The target was an EthD family reductase from a Deltaproteobacteria bacterium, with this sequence: MATHRLIVFTEPMPGREDEYNKWYDEVHLKEVLEVDGFVAAQRFELSETQAAVGGEPAEPPSRFMAIYEIEADDAQKVLDGLGASAGTMNMSDAMNMAEAKAFAFTAIGPRVLST

The starting design was a helical minibinder of 94 residues: SFEELRELMKEASELLAKLREELKDDSDLSMAPFFMHDMMKAMYELLREFFEIAGGGEDEEEYEKLAKEYKKLIKNVRQLYEQVVEYKRERERQ

The two are predicted to dock like this:
């Protein structure tokens, strides 16, 4: 079984950040994790501290990001399953769906821990 | 009921057609076409389920369950449609 990550960048609609976060934390993560192959999720907010490569930091895709952990032989089948469920999930209009971005990555090496 | 379900099916179809027209030939809306595709897949599955109920030993409880799914689909399509229209309008003002 192979390891994958789905990285999702989203924003709240203006003035609706609290509603967006509450819905995401209390409703959305659970619904996504019901899809076969999704095993964990964690949400992140853009840190105030950033690395400055070459003196100018890159423009971040969004202020909020979610990492979904996927364990599957066929990542496309897992994402197709997400797609099949997504149309009838309990979505919130406090999230800017029109500008959302998502990217899937597959592990190319083992998880390396600090010594 | 059957009549409620028929009206929901018509509403979902009309909203998806409007959304598709708004997304036609627009490359700026990166994830919106994928969300629309997912919603179209969901509509096809709900249509298949409808014909199975209508063709078999169906009861009102099965129709009501299906109506709930159509209402969720319609809500999601309308929300995306409204956000797409607003995004495009904001883009034109710039």
């Amino acid at each position: 079984m192979a390891t994958h990550r789905l990285i999702v960048f989203t924003e709240p609609m203006p003035g609706r950040e609290d509603e967006y976060n509450k819905w995401y934390d209390e409703v959305h993560l659970k619904e996504v994790l019901e899809v076969d192959g999704f095993v964990a999720a964690q949400r992140f907010e853009l840190s105030e501290t950033q690395a400055a490569v070459g003196g100018e930091p890159a423009e971040p895709p969004s202020r909020f990001m979610a990492i979904y952990e996927i364990e599957a032989d066929d990542a496309q089948k897992v994402l197709d399953g997400l797609g099949a469920s997504a149309g009838t999930m309990n979505m919130s209009d406090a999230m800017n769906m029109a500008e959302a971005k998502a990217f899937a990555f597959t592990a190319i090496g083992p998880r390396v821990l600090s010594t | 009921s059957f009549e409620e379900l028929r009206e929901l099916m018509k509403e979902a179809s009309e909203l998806l057609a409007k959304l598709r027209e708004e997304l036609k030939d627009d490359s700026d809306l990166s994830m919106a076409p994928f969300f629309m595709h997912d919603m179209m897949k969901a509509m096809y599955e709900l249509l298949r389920e409808f014909f199975e109920i209508a063709g078999g030993g169906e009861d009102e409880e099965e129709y009501e369950k299906l109506a709930k799914e159509y209402k969720k689909l319609i809500k999601n399509v309308r929300q995306l449609y409204e956000q797409v229209v607003e995004y495009k309008r904001e883009r034109e003002r710039q």

The site centered on target residues 79 to 102, running from a helical stretch through a methionine-rich loop into a strand, and the binder faced it with its second and third helices. All structures and binding changes here were computed predictions, not observations.

Scoring the first binder variant, M to F at position 31, F to L at 35 and K to Q at 72, suggested unchanged binding. F31 lost target K101 and L35 lost target A100, while Q72 moved a hydrogen bond from the backbone of target T88 to that of M89. Gains and losses may have balanced, and the starting design was kept.

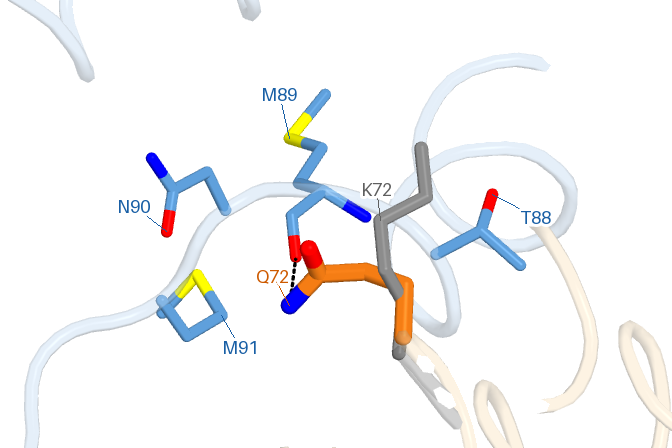
K to Q at position 72 near target T88 and M89, with the old side chain gray, the new one orange and target residues blue. In every panel, a dashed line is a polar contact in that particular model; only those that persist from model to model count as bonds in the text.

The variant with D to L at position 38 and L to E at 80 was predicted to be less able to bind. D38 had rested on target G83 and L80 on target M97, but the variant could not be placed reliably. Crowding at G83 or a charge beside the nonpolar M97 could have been responsible.

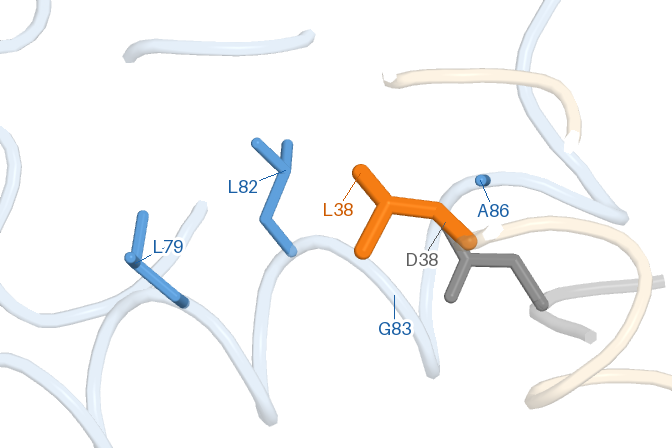
D to L at position 38, near target L82, G83 and A86.

With M to S at position 31 and F to N at 35, the modelled grip loosened. The old side chains had together covered target M97 and A100 to A102. No dependable pose emerged, perhaps because small polar groups covered this patch poorly.

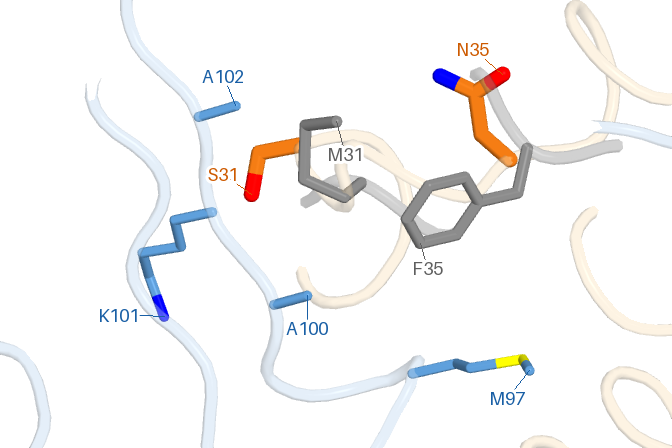
M to S at position 31 and F to N at 35, near target M97, A100 and A102.

The variant with D to G at position 38 was predicted to bind far more strongly and became the best design so far. Where D38 had pressed on target G83, G38 only grazed G83 and A84. Its neighbors on the second helix gained contacts: F34 with target L79 and G83, and M39 with target M97. Removing the side chain probably let the helices settle together without burying a charge.

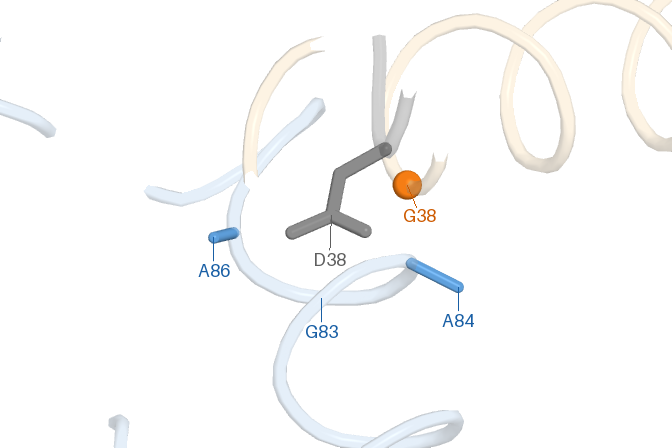
D to G at position 38, near target G83, A84 and A86.

For M to R at position 31 with F to K at 34, predicted binding deteriorated sharply. M31 had lain along target A100 to A102, and F34 against target L79 and G83. The variant had no reliable placement, consistent with the cost of taking two charges out of water onto largely nonpolar surfaces.

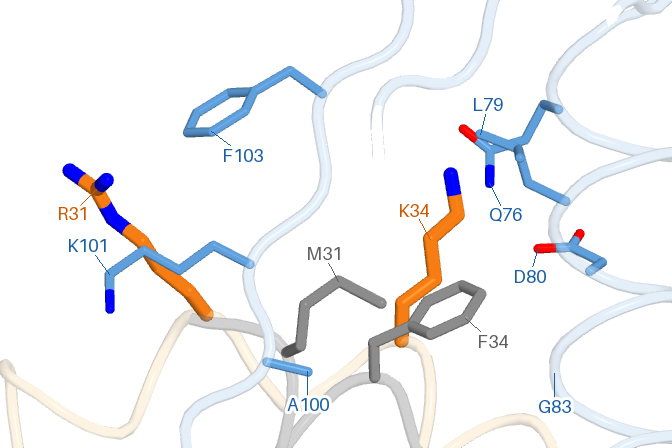
M to R at position 31 and F to K at 34, overlaid on the earlier pose near target L79, G83 and A100.

A variant with Q to R at position 79, Q to F at 83 and Y to I at 87 was built from the best design so far and modelled as much the weaker binder. R79 gained a salt bridge to target D93, but I87 lost target E99, and F83 could not replace the glutamine's hydrogen bonds to the backbone of target M95, M97 and A98. That lost network was a plausible cause, though it was not tested alone.

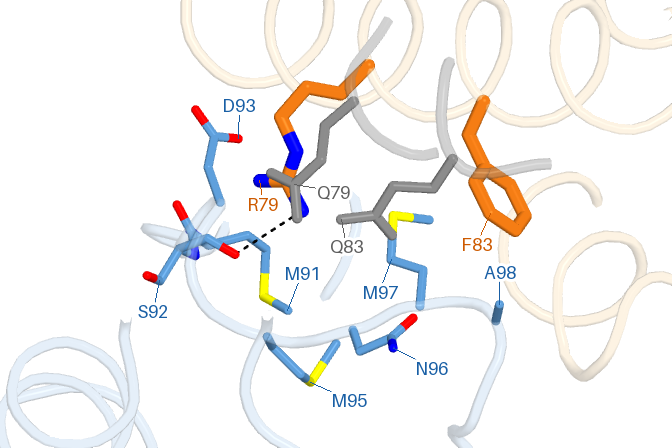
Q to R at position 79 and Q to F at 83, near target D93, M95, M97 and A98.

Scoring M to F at position 39, K to Q at 72 and Q to M at 79 suggested better binding, and all three were carried forward. F39 kept target M97 and added A86 and G87, while Q72 again bonded to the backbone of target M89. M79 traded a hydrogen bond to target S92 for packing across S92, D93 and M97. Broader nonpolar coverage may have explained the gain.

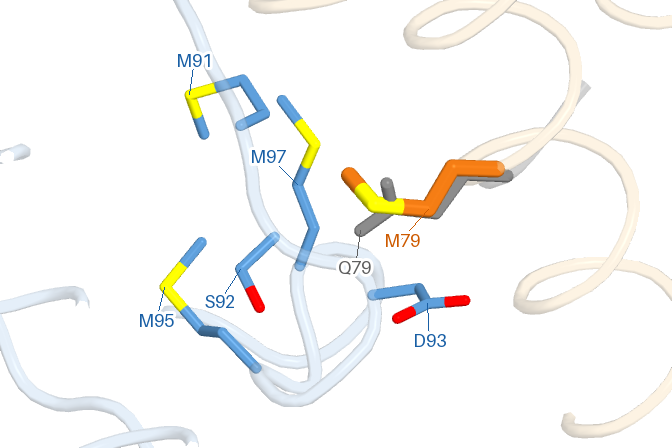
Q to M at position 79, near target S92, D93 and M97.

N to L at position 76 was expected to leave the binder far less able to bind. From the third helix, N76 had hydrogen bonded to the backbone of target A86, G87 and M89. Leucine is similar in size but lacks the amide, and no trustworthy pose remained, implying that those bonds anchored the interface.

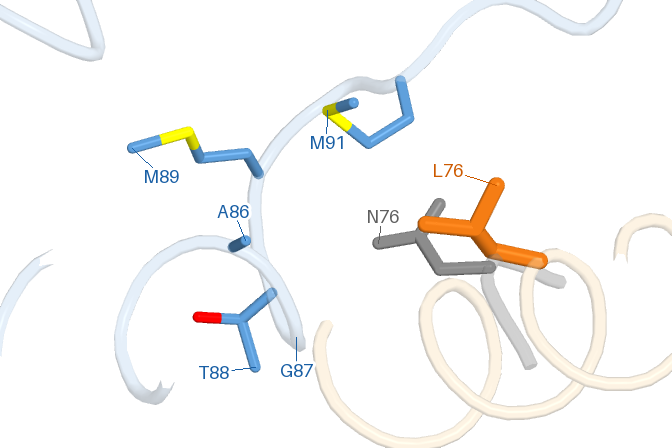
N to L at position 76, overlaid on the earlier pose near target A86, G87 and M89.

With E to A at position 22, M to F at 31 and G to E at 56, the predicted grip neither tightened nor loosened, and none was kept. F31 covered target A100 to A102 as methionine had, and the other two positions made no lasting target contact.

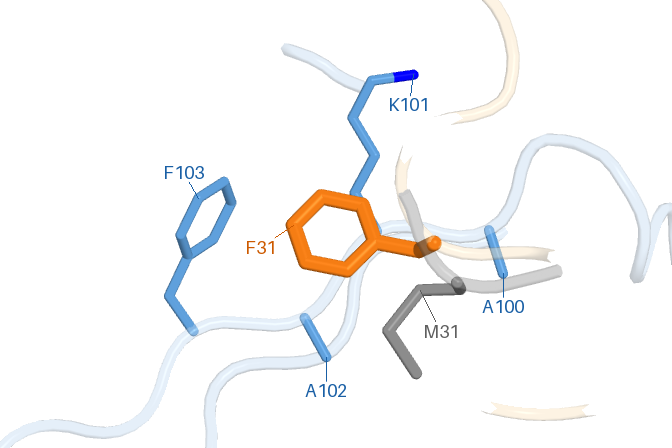
M to F at position 31, near target A100, K101 and A102.

The variant with F to V at position 35, L to A at 73 and M to F at 79 was computed to bind far less strongly. V35 lost target A86, A73 only brushed the target G87 that leucine had packed against, and F79 exchanged target M97 for M91. Together they probably left the interface less well filled.

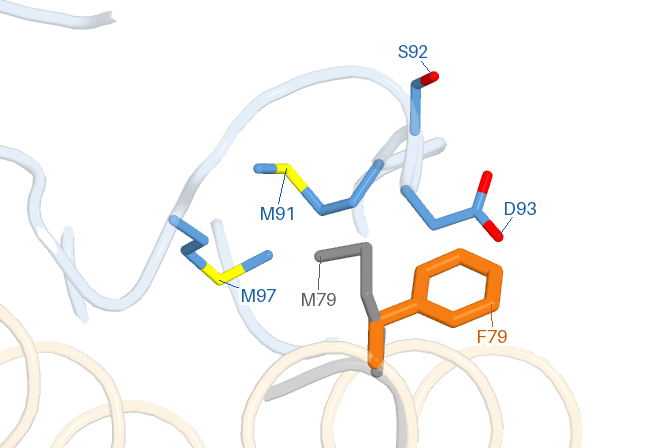
M to F at position 79, near target M91, S92, D93 and M97.

For Y to D at position 87, modelled binding deteriorated. The tyrosine, late in the third helix, had leaned on target E99. Aspartate put a negative charge beside that glutamate, so repulsion was a likely cause.

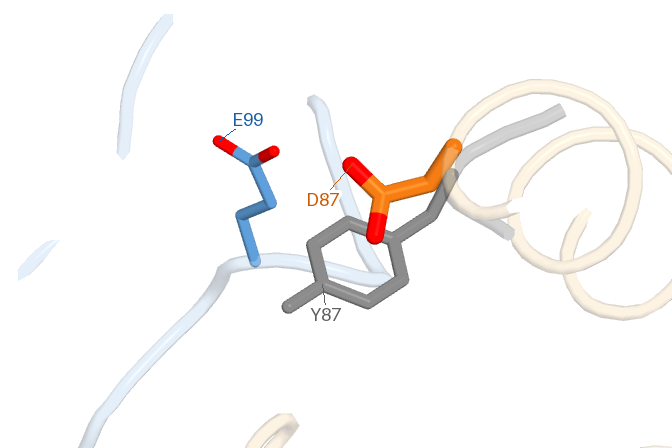
Y to D at position 87, near target E99.

Built from the best design so far, the variant with F to N at position 34, Q to Y at 72 and K to E at 75 was by far the weaker predicted binder. N34 let go of target L79 and G83, while Y72 and E75 lost the hydrogen bonds to the backbone of target M89 and M91, respectively. Lost packing and lost bonds could both have contributed.

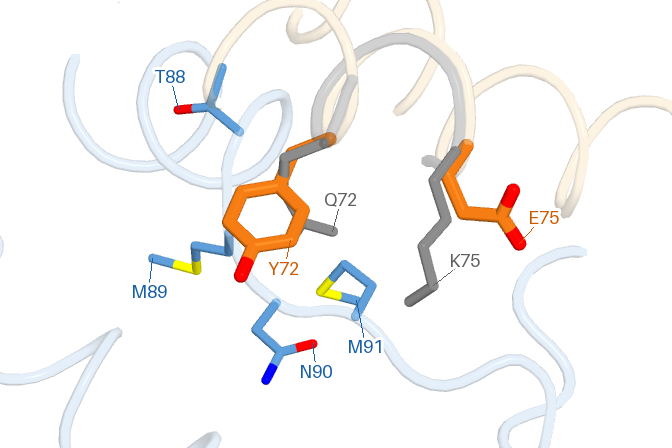
Q to Y at position 72 and K to E at 75, near target T88 to M91.

Scoring F to L at position 35 with V to T at 77 suggested better binding, and both were adopted. L35 kept target M97 but lost A86, position 77 had no steady target contact either way, and binder A42 now met target A84. The contacts did not clearly explain the gain.

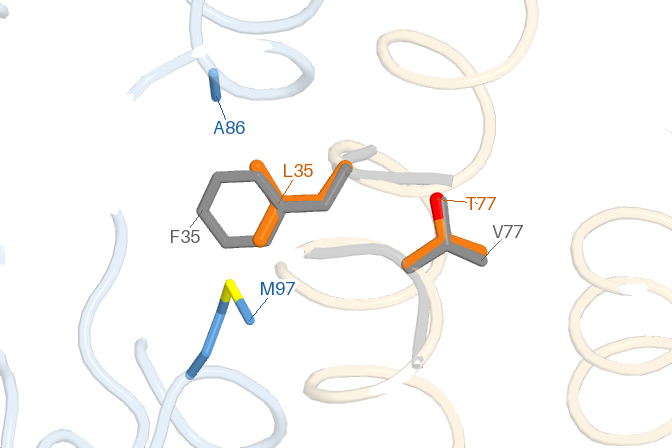
F to L at position 35 and V to T at 77, with target A86 and M97.

L to V at position 23, F to Y at 34 and A to L at 42 were predicted to leave the binder better able to bind, and were carried forward. Y34 kept the ring's packing on target L79 and G83 and added hydrogen bonds to their backbone. L42 reached beyond target A84 to G87 and T88, while position 23 stayed off the interface. Either the hydroxyl or the longer reach could have helped.

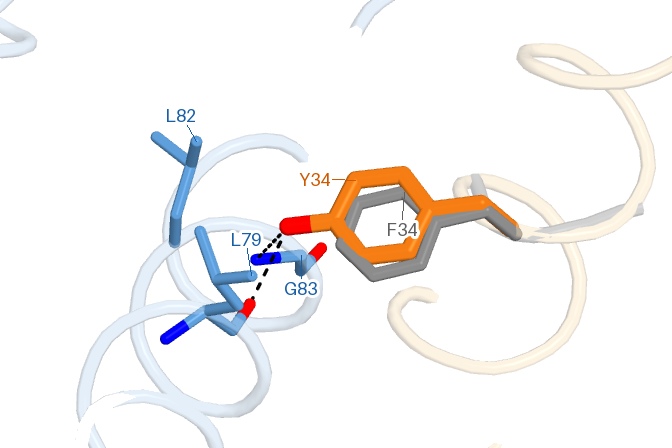
F to Y at position 34, near target L79, L82 and G83.

With S to K at position 27, A to V at 54 and Q to N at 94, the computed grip held about level. None engaged the target before or after, and none was kept.

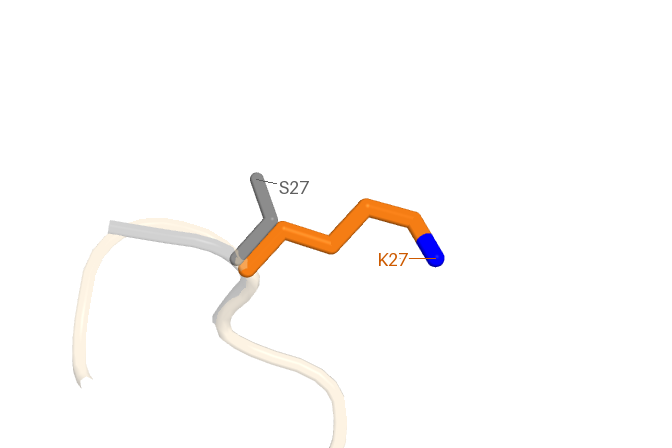
S to K at position 27, with no target residue close enough to draw.

The variant with D to G at position 25, E to R at 52 and E to A at 86 was expected to bind about as strongly and was set aside. These acidic residues and their replacements all lacked stable target contacts, which may be why the shift in charge mattered little.

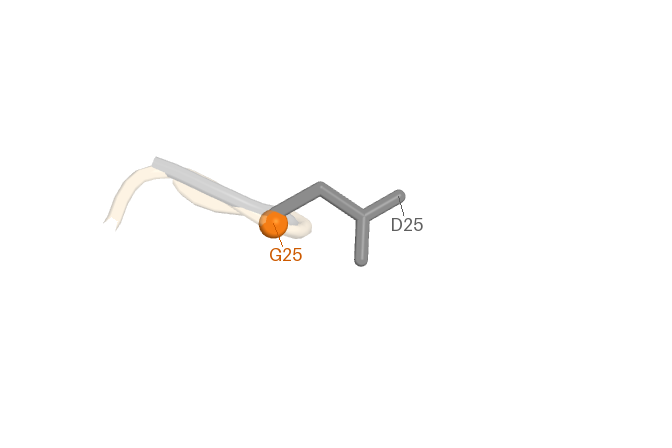
D to G at position 25, with no target residue in drawing range.

For S to M at position 1, M to F at 31 and K to Q at 68, predicted binding persisted essentially unchanged, so the best design so far stood. F31 touched target A100 and A102 just as M31 had, and the other positions did not engage the target.

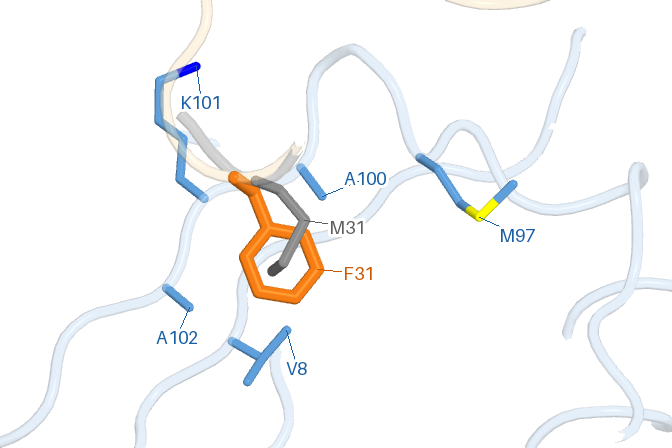
M to F at position 31, near target V8, A100 and A102.

A variant with M to F at position 31 and A to V at 54, built from the same design, was modelled as neither stronger nor weaker and was not adopted. The ring again matched methionine's contacts with target A100 and A102, and position 54 remained outside the interface.

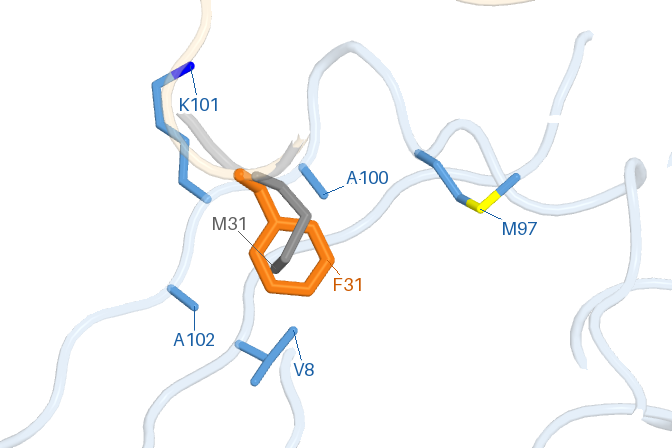
M to F at position 31, with target M97 and A100 to A102.

Scoring Y to F at position 87 suggested unchanged binding, and tyrosine stayed. F87 lost target A98 but still lay against E99, so the hydroxyl appeared dispensable.

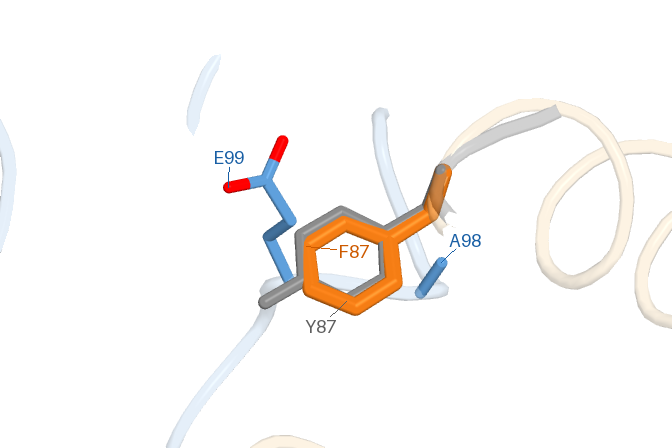
Y to F at position 87, near target A98 and E99.

The best design overall carried V23, Y34, L35, G38, F39, L42, Q72, T77 and M79, and was predicted to bind far better than the start: SFEELRELMKEASELLAKLREEVKDDSDLSMAPYLMHGFMKLMYELLREFFEIAGGGEDEEEYEKLAKEYKQLIKNTRMLYEQVVEYKRERERQ

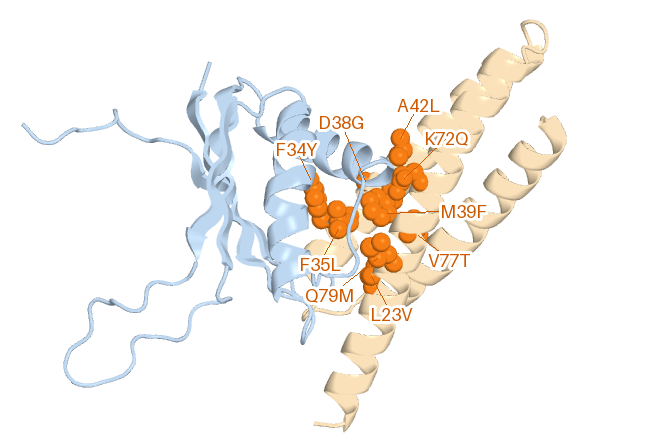
The final complex, with the target pale blue, the binder pale orange and side chains that differ from the start as orange spheres.

The predictions favored a binder that offered hydrogen bonds to the target's exposed backbone and surrounded them with nonpolar packing. On the binder's third helix, this meant amides at N76, the best supported, and at Q83 and Q72, with nonpolar L73, M79 and L80 nearby and either Y or F at 87. On its second helix, they favored glycine at 38 opposite target G83, M or F at 31, and, on evidence from grouped substitutions, Y34, L35, F39 and L42. They disfavored aspartate at binder positions 38 and 87 and leucine at 76. Combinations that put small polar or charged residues at 31, 34, 35 or 80, trimmed the packing side chains at 35 and 73, or removed the amide at 72 or 83 were also predicted to weaken binding.